# A nanobody against a cyclophilin-like domain from Thermofilum

A glutamate projected from one strand of the target, the cyclophilin TM1367-like domain-containing protein of Thermofilum sp., and met arginines from the CDR3 loop of the starting nanobody. All structures and changes in binding described here came from computer modelling, and none was measured in an experiment.

Target sequence: MVSDFSMMKKFSATSNYRLKIKTPLGSLTVVLKGSWAPRNVRLILEKTPFTARGFKSTPDIYQMIVGFDLPRETIYRNAKQGDFLALPTLKAYGIVLNDVHLRYPAVLMGRIESPIQEVKRIIAHGAKVMFEVEPNA

Starting nanobody: QVQLVESGGGLVQAGGSLRLSCAASGSISSFKIVGWYRQAPGKQRELVATIERNGDTMYADSVKGRFTISRDNAKNTVYLQMNSLKPEDTAVYYCRHRNTRRLILSDYWGQGTQVTVSS

Backbone model:
Amino acid sequence: MVSDFSMMKKFSATSNYRLKIKTPLGSLTVVLKGSWAPRNVRLILEKTPFTARGFKSTPDIYQMIVGFDLPRETIYRNAKQGDFLALPTLKAYGIVLNDVHLRYPAVLMGRIESPIQEVKRIIAHGAKVMFEVEPNA
Amino acid sequence: QVQLVESGGGLVQAGGSLRLSCAASGSISSFKIVGWYRQAPGKQRELVATIERNGDTMYADSVKGRFTISRDNAKNTVYLQMNSLKPEDTAVYYCRHRNTRRLILSDYWGQGTQVTVSS
């Protein structure tokens, strides 16, 4: 017998979804934009839930390393604070903390919904984080 | 399609231990993440522990070092070993099994088992 919270739902890679990223210190929300990055949004919908390791290797992008390949699609380089990126070269997702011009190809997948100061407060170098897409757009 | 039944809850004194079980009616080897959540009266449901198919675990800071999640795929069962229990661990504990395949989300929750820790 399943509870009232149990569900089955079909996702669409071209729709928008809220992605929750849970850290040891809190959680943040990203709005994924399927029309911006249908290949990468499809992959994240298929893989979620999963864990990643977050790193503050640069001051501009919090990089969350995964164990699977990310597809390349429309290239994006002029990253703006609050952008959520796929970083195929690094096998990572990224949250852009400061505006930066990237020397490597990235894919713009969406934007943070959480305030940037809250995001900065709850991310940590070396932290294990969990990605989970909310079932409703 | 998949039914989840929690067991092992009850009343225990502070400092004691309980072992929760979550038996699934079907194979759990296909689920990417399984886990335990809890909800105390008047509070939102919160993550306690998760275990991935590959065995990687994640714990809430409030339970780290005291709780251990494990899975037995042959028995289609997920366990939560709870040691050094505190009154603040009092809650209804829910097991959760989640997977997405071919863009179909399957997200199953049990009905819950009460854990009460007396001081």
């Amino acid at each position: 017998m399943v509870s009232d919270f149990s569900m089955m739902k079909k996702f669409s890679a071209t729709s928008n979804y809220r992605l929750k990223i849970k850290t040891p210190l809190g959680s943040l929300t990203v709005v994924l934009k399927g029309s911006w990055a249908p290949r990468n949004v499809r992959l994240i919908l298929e893989k979620t839930p999963f864990t990643a390791r977050g790193f503050k290797s640069t001051p501009d992008i919090y990089q969350m390393i995964v164990g699977f390949d990310l597809p390349r699609e429309t290239i994006y380089r002029n990253a703006k604070q609050g952008d959520f990126l796929a970083l195929p070269t690094l096998k990572a997702y990224g949250i852009v903390l400061n505006d930066v011009h990237l020397r490597y190809p990235a894919v713009l997948m969406g934007r943070i919904e959480s305030p940037i100061q809250e995001v900065k407060r709850i991310i940590a170098h070396g932290a294990k984080v969990m990605f989970e897409v909310e079932p409703n757009a | 399609q998949v039914q989840l039944v929690e067991s092992g809850g009850g009343l225990v004194q502070a400092g004691g231990s309980l072992r929760l079980s979550c038996a699934a009616s079907g194979s759990i080897s296909s689920f990417k993440i399984v886990g335990w959540y809890r909800q105390a009266p008047g509070k939102q449901r919160e993550l306690v522990a998760t275990i991935e198919r590959n065995g990687d675990t994640m714990y809430a800071d409030s339970v780290k070092g005291r709780f251990t999640i494990s899975r037995d795929n042959a028995k289609n069962t997920v366990y939560l070993q709870m040691n050094s229990l505190k009154p603040e661990d009092t809650a209804v504990y829910y097991c959760r099994h989640r997977n997405t395949r071919r863009l179909i989300l399957s997200d199953y929750w049990g009905q819950g088992t009460q854990v009460t820790v007396s001081s």

That glutamate was the target's Glu132, and its partners were the binder's Arg96 and Arg98. Farther along, CDR3 paired backbone to backbone with the target strand running from Met7 to Phe11. CDR1 lay against the end of a target helix and the loop containing Pro49, while CDR2 reached the target's Thr51, Lys128 and Met130. Each mutant was made from, and compared with, the best design so far, called the baseline.

## CDR2 and the margins of CDR3

The first mutant was T57V+Y108S. In CDR2, Thr57 had hydrogen-bonded through its backbone to the target's Lys128, while Tyr108 in CDR3 grazed the target's Val2, Ser6 and Met8. The predicted effect was strongly negative, and no reliable binding arrangement emerged. The loss could not be assigned to either substitution alone.

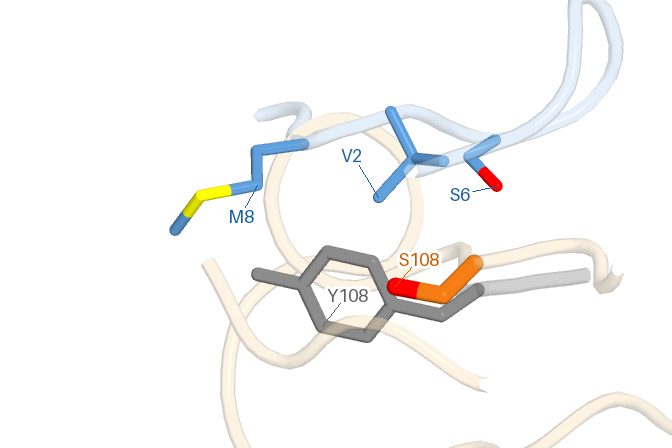
Y108S is overlaid on the baseline pose near target Val2, Ser6 and Met8, with the old side chain gray, the new one orange and target residues blue. Here and below, any dashes link polar atoms that lie close in one sampled model; the text follows the consensus of the predictions, so the two can differ.

R101G removed a CDR3 side chain that had only brushed the target's Glu46. This mutant was predicted to bind far worse and could not be placed with confidence. So faint a contact did not explain the loss, though glycine may have made the loop too flexible.

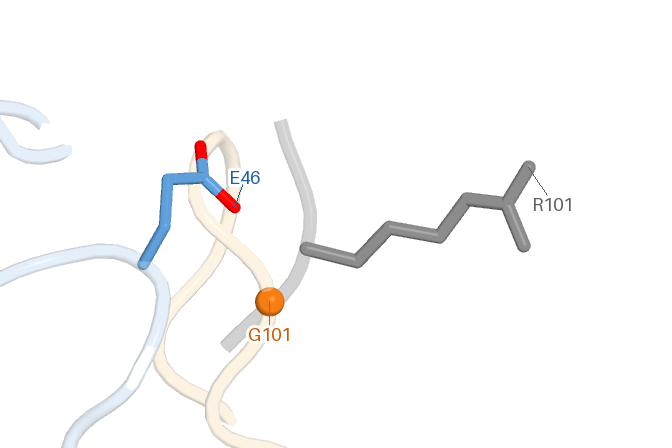
R101G is superimposed on the baseline pose beside target Glu46.

T50L+Y108F changed Thr50 in CDR2, which had scarcely reached the target's Met130, together with the lightly engaged Tyr108. The predicted effect was positive, and the pair entered the baseline. Leu50 packed against Met130, while Phe108 just grazed the target's Ser6. The binder's Glu52 and Asp56 gained salt bridges to target Lys128, although its Met58 lost contact with Met130. Matching leucine to a nonpolar methionine plausibly helped, but neither substitution was tested alone.

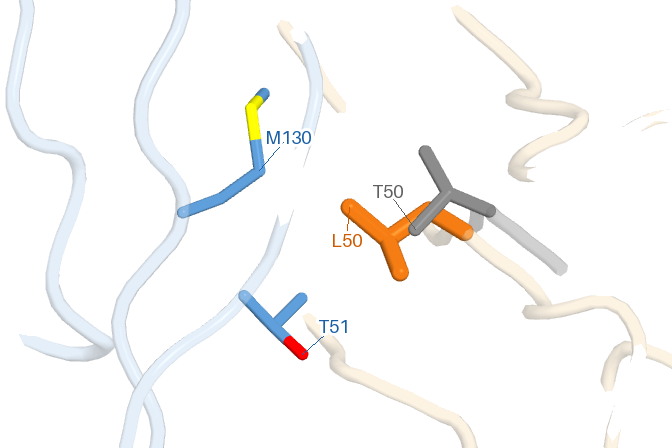
T50L is shown with target Thr51 and Met130.

## The Pro49 loop and the adjoining helix

In I33L+R98Y, both original residues had rested on the target's Pro49. Ile33 of CDR1 also touched target Phe50, and Arg98 had its salt bridge to Glu132 and a hydrogen bond to the target's Val133 backbone. Predicted binding was worse. Leu33 exchanged Phe50 for Met130, while Tyr98 kept the backbone bond without the salt bridge. A poorer fit of either side chain around Pro49 could have been responsible.

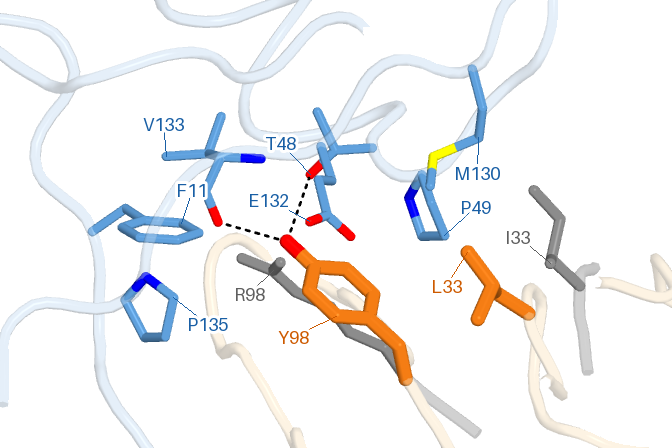
I33L+R98Y appears among target residues including Thr48, Pro49, Met130, Glu132 and Val133.

Y59I+L103T altered Tyr59 in CDR2, at the fringe of the target's Pro24, and Leu103 in CDR3. That leucine had paired with the backbone of target Phe11 and nestled between Phe11 and the helix residues Arg42, Leu45 and Glu46. The mutant was predicted to bind much worse, with no dependable pose. Threonine may have been too small and polar for this niche, although Y59I could also have contributed.

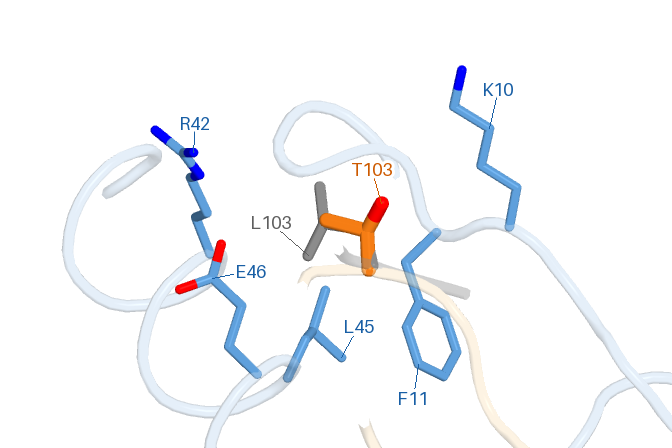
L103T is shown with target Lys10, Phe11, Arg42, Leu45 and Glu46.

## The strand around Met8

S106R replaced a CDR3 serine that had made only glancing contact with the target's Met7 and Met8. It was predicted to bind better and was carried forward. Arg106 lay against Met8, and the binder's Leu105 gained packing on target Lys9, while some framework contacts with target Phe5 disappeared. No salt bridge appeared, so the benefit probably came from the reach of arginine's long side chain.

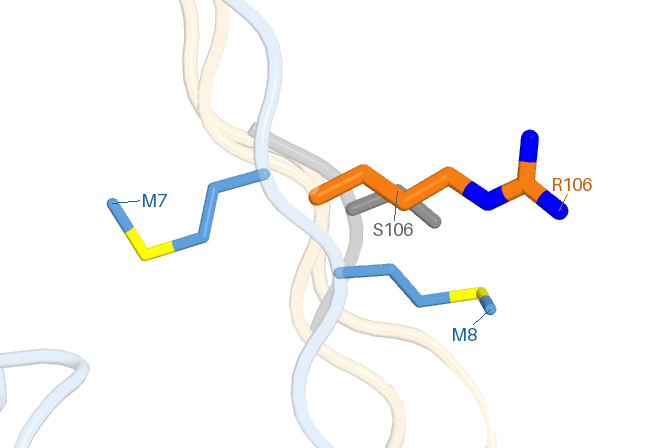
S106R is drawn beside target Met7 and Met8.

L105M+R106Y changed that arginine on Met8 along with Leu105, which had touched the target's Lys9, Phe11 and Pro135. Together they had a negative predicted effect. Met105 retained the backbone pairing with Lys9 but shifted its packing from Lys9 to Met7, and Tyr106 still rested on Met8. These similar contacts left the cause unclear; methionine's flexibility and the loss of arginine were both candidates.

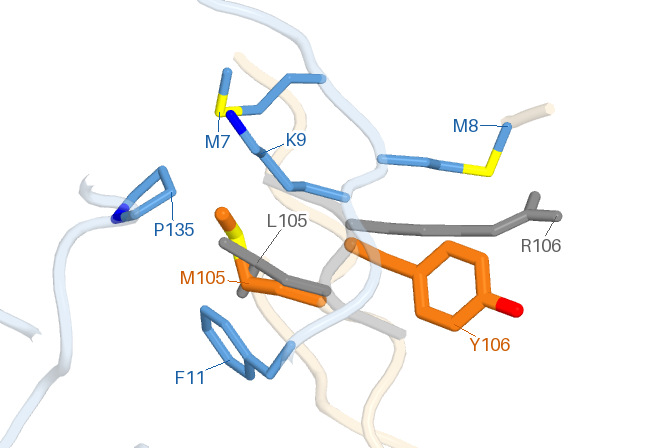
L105M+R106Y is shown with target Met7, Met8, Lys9, Phe11 and Pro135.

## The face from Lys128 to Glu132

R98Q put a shorter, neutral side chain in place of the arginine that had contacted the target's Pro49, Glu132 and Val133. The predicted effect was positive, making this mutant the baseline. Gln98 stayed on Pro49 and hydrogen-bonded to Glu132. Nearby, the binder's Lys32 traded a hydrogen bond to the Pro49 backbone for bonds to the backbone of target Glu46 and Thr48. The salt bridge at position 98 was thus dispensable, perhaps because a compact polar residue let CDR1 settle more comfortably.

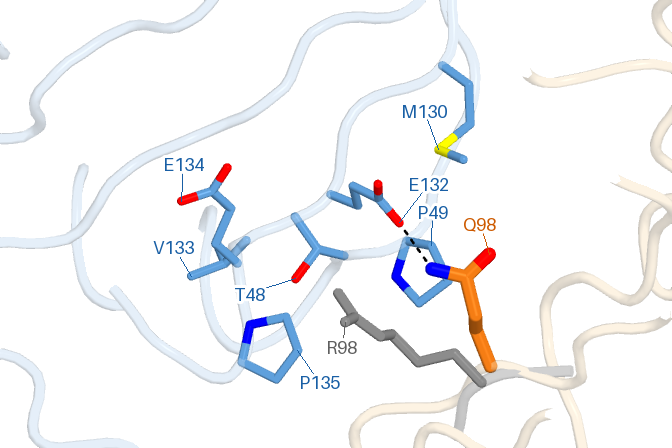
R98Q appears with target residues including Thr48, Pro49, Glu132 and Val133.

M58W enlarged a CDR2 residue that had lain against the target's Thr23, Lys128 and Val129. The mutant was predicted to bind far worse. Trp58 reached target Pro24 and hydrogen-bonded to the Lys128 backbone, but lost Val129. The contacts alone did not account for so large a decline; the rigid ring may have fitted poorly where methionine could bend.

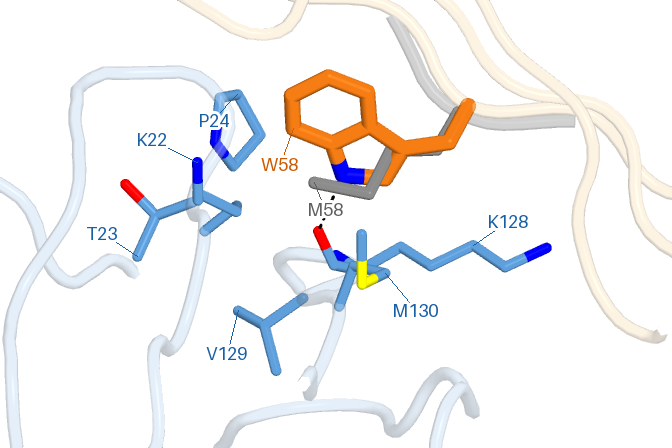
M58W is shown among target residues including Thr23, Pro24, Lys128 and Val129.

I33N introduced an amide where the binder's isoleucine had covered the target's Pro49, Phe50 and Met130. A large negative effect was predicted. Asn33 still touched Pro49 and hydrogen-bonded to its backbone, but no longer packed against Phe50 or Met130, and Gln98 lost its bond to target Glu132. The new polar contact apparently could not repay the loss of hydrophobic burial.

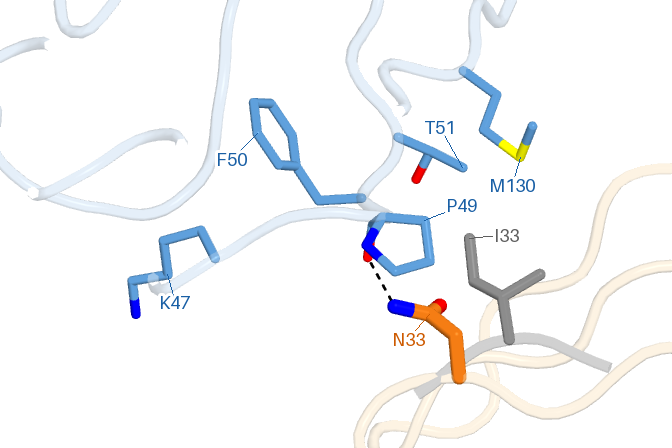
I33N is drawn with target Lys47, Pro49, Phe50, Thr51 and Met130.

## CDR3 along the target's N-terminal strand

The binder's Ile104 had only skimmed the target's Met8, Lys9 and Lys10 before the substitution I104W. Predicted binding became much worse, and the model found no convincing complex. Because the residues on either side paired with the target strand, a bulky ring here may have obstructed the close approach of the backbones.

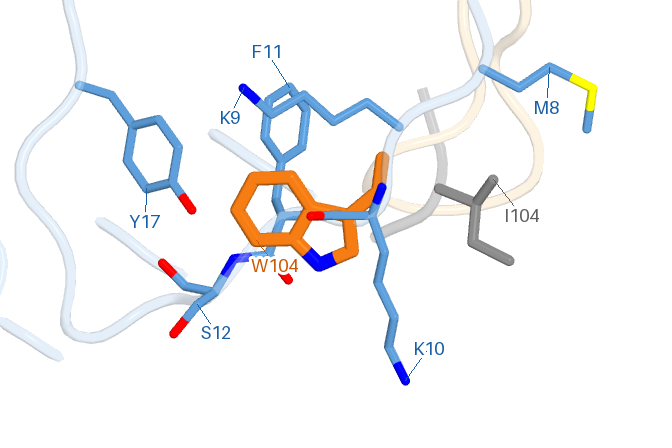
I104W is overlaid on the baseline pose near target Met8 through Ser12 and Tyr17.

L103I moved a branch point in the binder side chain that sat against the target's Phe11, Leu45 and Glu46. This mutant was predicted to bind worse. Ile103 kept those packing partners and added target Arg42, but its backbone hydrogen bond with Phe11 was gone. Branching next to the main chain, a feature shared with the earlier threonine, may have disturbed the pairing at this position.

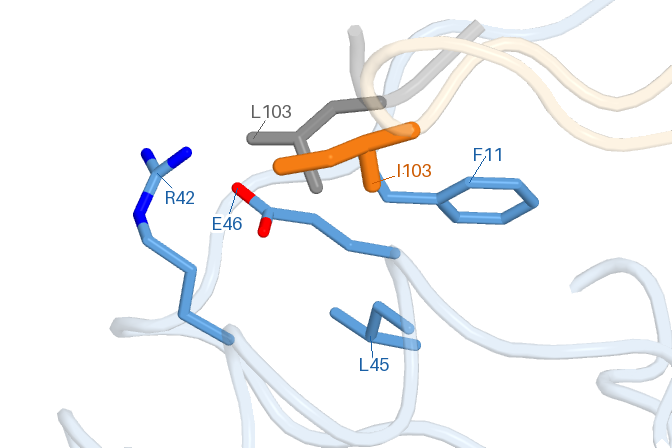
L103I is shown with target Phe11, Arg42, Leu45 and Glu46.

I104P returned to the isoleucine lying loosely over the target's Met8 to Lys10. The predicted effect was strongly negative, leaving no trustworthy pose. Proline lacks a backbone NH and restricts main-chain angles, so it probably distorted the stretch of CDR3 that ran along the target strand.

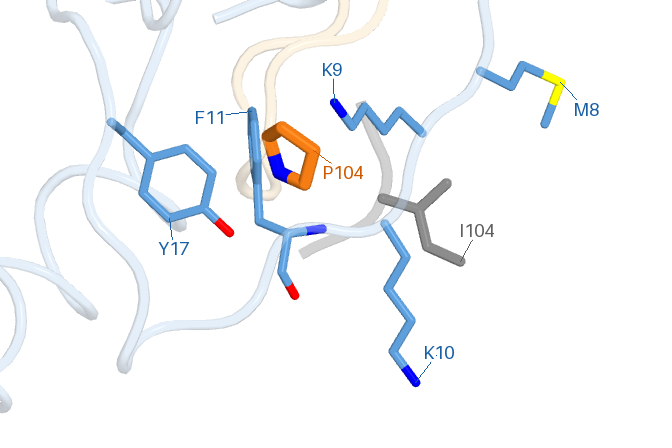
I104P is superimposed on the baseline pose near target Met8 through Phe11 and Tyr17.

D107N neutralized a CDR3 aspartate that, in this baseline, lightly touched the target's Phe5, Ser6, Met7 and Pro135. Predicted binding was essentially unchanged, and the baseline kept aspartate. Asn107 paired with the Ser6 backbone and packed against Pro135. The charge at this position seemed to matter little.

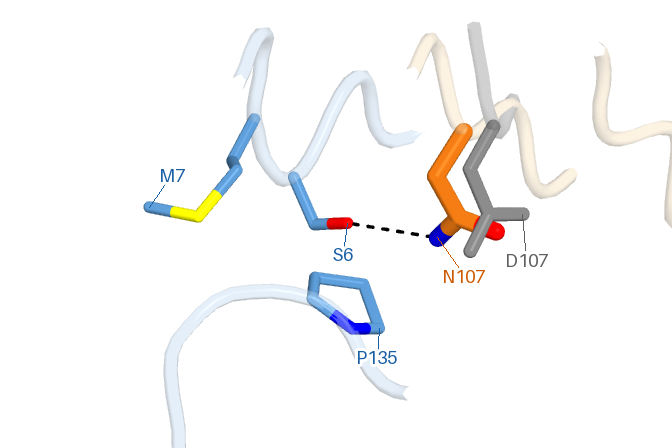
D107N appears beside target Ser6, Met7 and Pro135.

## Polar contacts at Glu132 and the helix end

R96M replaced the binder arginine that formed a salt bridge with the target's Glu132 while sitting near the like charge of target Lys22. The mutant was predicted to bind far worse, and its placement was uncertain. Any relief from repulsion was presumably outweighed by leaving Glu132 without its charged partner.

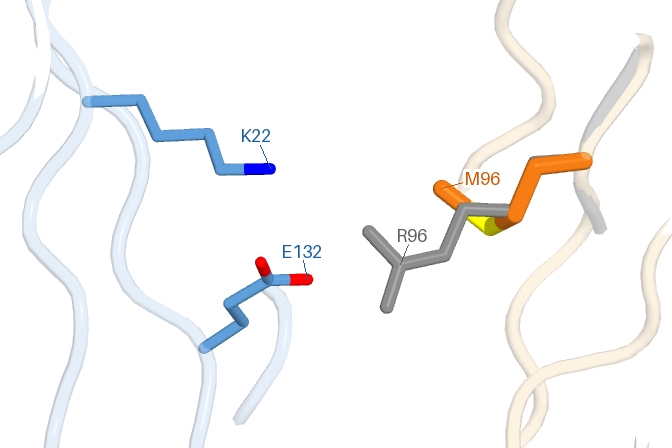
R96M is overlaid on the baseline pose with target Lys22 and Glu132.

K32Q changed the CDR1 lysine that rested on the target's Pro49 and hydrogen-bonded to the backbone of its Glu46, Lys47 and Thr48. The predicted effect was large and negative, with no credible complex to inspect. Carbonyl groups exposed at the C-terminal end of a helix attract positive charge, and a neutral amide was probably a poor replacement for lysine there.

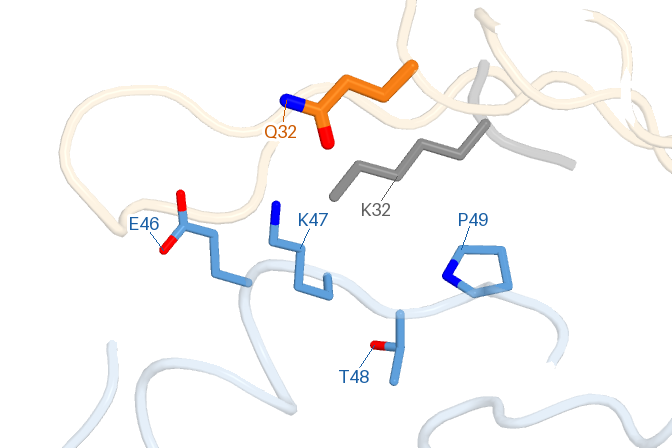
K32Q is shown with target Glu46, Lys47, Thr48 and Pro49.

## The patch between Phe11 and Pro135

L105I exchanged isomers at the CDR3 position that packed against the target's Phe11 and Pro135 and paired with its Lys9 backbone. The mutant was predicted to bind better and became the baseline. Ile105 preserved these contacts and also reached target Val133. The binder's Gln98 gained a hydrogen bond to the Val133 backbone, and its Tyr37 switched from target Lys22 to Glu132, although Asp56 lost its salt bridge to target Lys128. Isoleucine probably filled this nonpolar patch more closely.

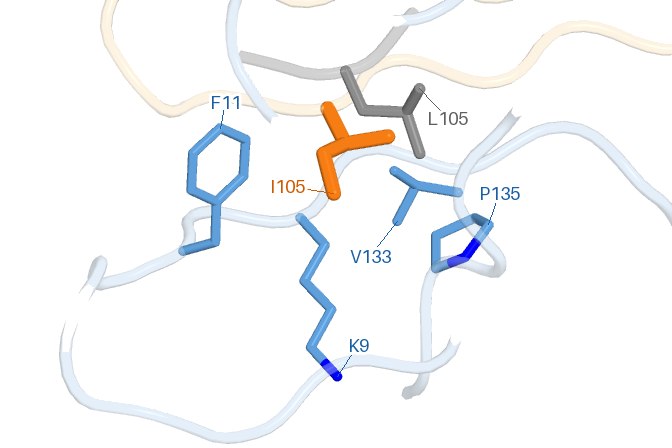
L105I is drawn with target Lys9, Phe11, Val133 and Pro135.

## The interface as a whole

The best design overall carried T50L+R98Q+L105I+S106R+Y108F. It was predicted to bind far better than the starting nanobody, and its interface was modelled with confidence.

Final nanobody: QVQLVESGGGLVQAGGSLRLSCAASGSISSFKIVGWYRQAPGKQRELVALIERNGDTMYADSVKGRFTISRDNAKNTVYLQMNSLKPEDTAVYYCRHQNTRRLIIRDFWGQGTQVTVSS

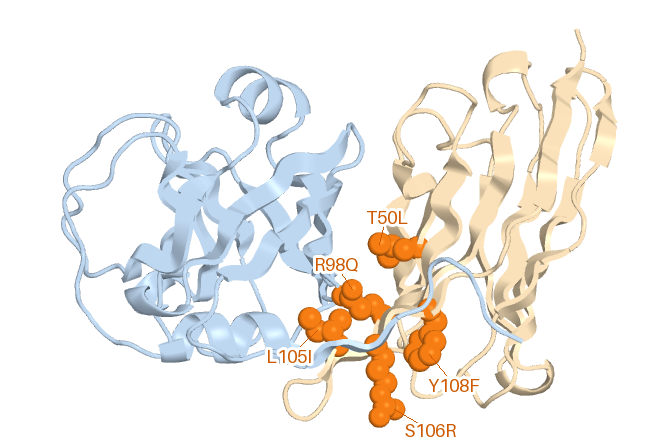
The final complex is shown with the target pale blue, the binder pale orange and the side chains that differ from the start as orange spheres.

The predictions favored a binder with positive charge in specific places: Lys32 at the end of the target helix and Arg96 opposite target Glu132. Position 98 did better with a compact, neutral glutamine. On the target's nonpolar surfaces, the preferred side chains were Ile33 over Pro49, Phe50 and Met130, and a flexible Met58 beside Thr23 and Val129. Leu50 and Phe108 were supported only as a pair.

Along the target's N-terminal strand, the predictions favored intact backbone pairing with CDR3, with Leu103 between Phe11 and the helix, Ile105 against Phe11, Val133 and Pro135, and a long Arg106 over Met8. Binder position 107 accepted either aspartate or asparagine. The binder changes to avoid were loss of charge at 32 or 96, a polar residue at 33, tryptophan at 58 or 104, branching next to the backbone at 103, glycine at 101 and proline at 104. Even at positions that hardly met the target, the predictions favored residues likely to preserve the shape of CDR3.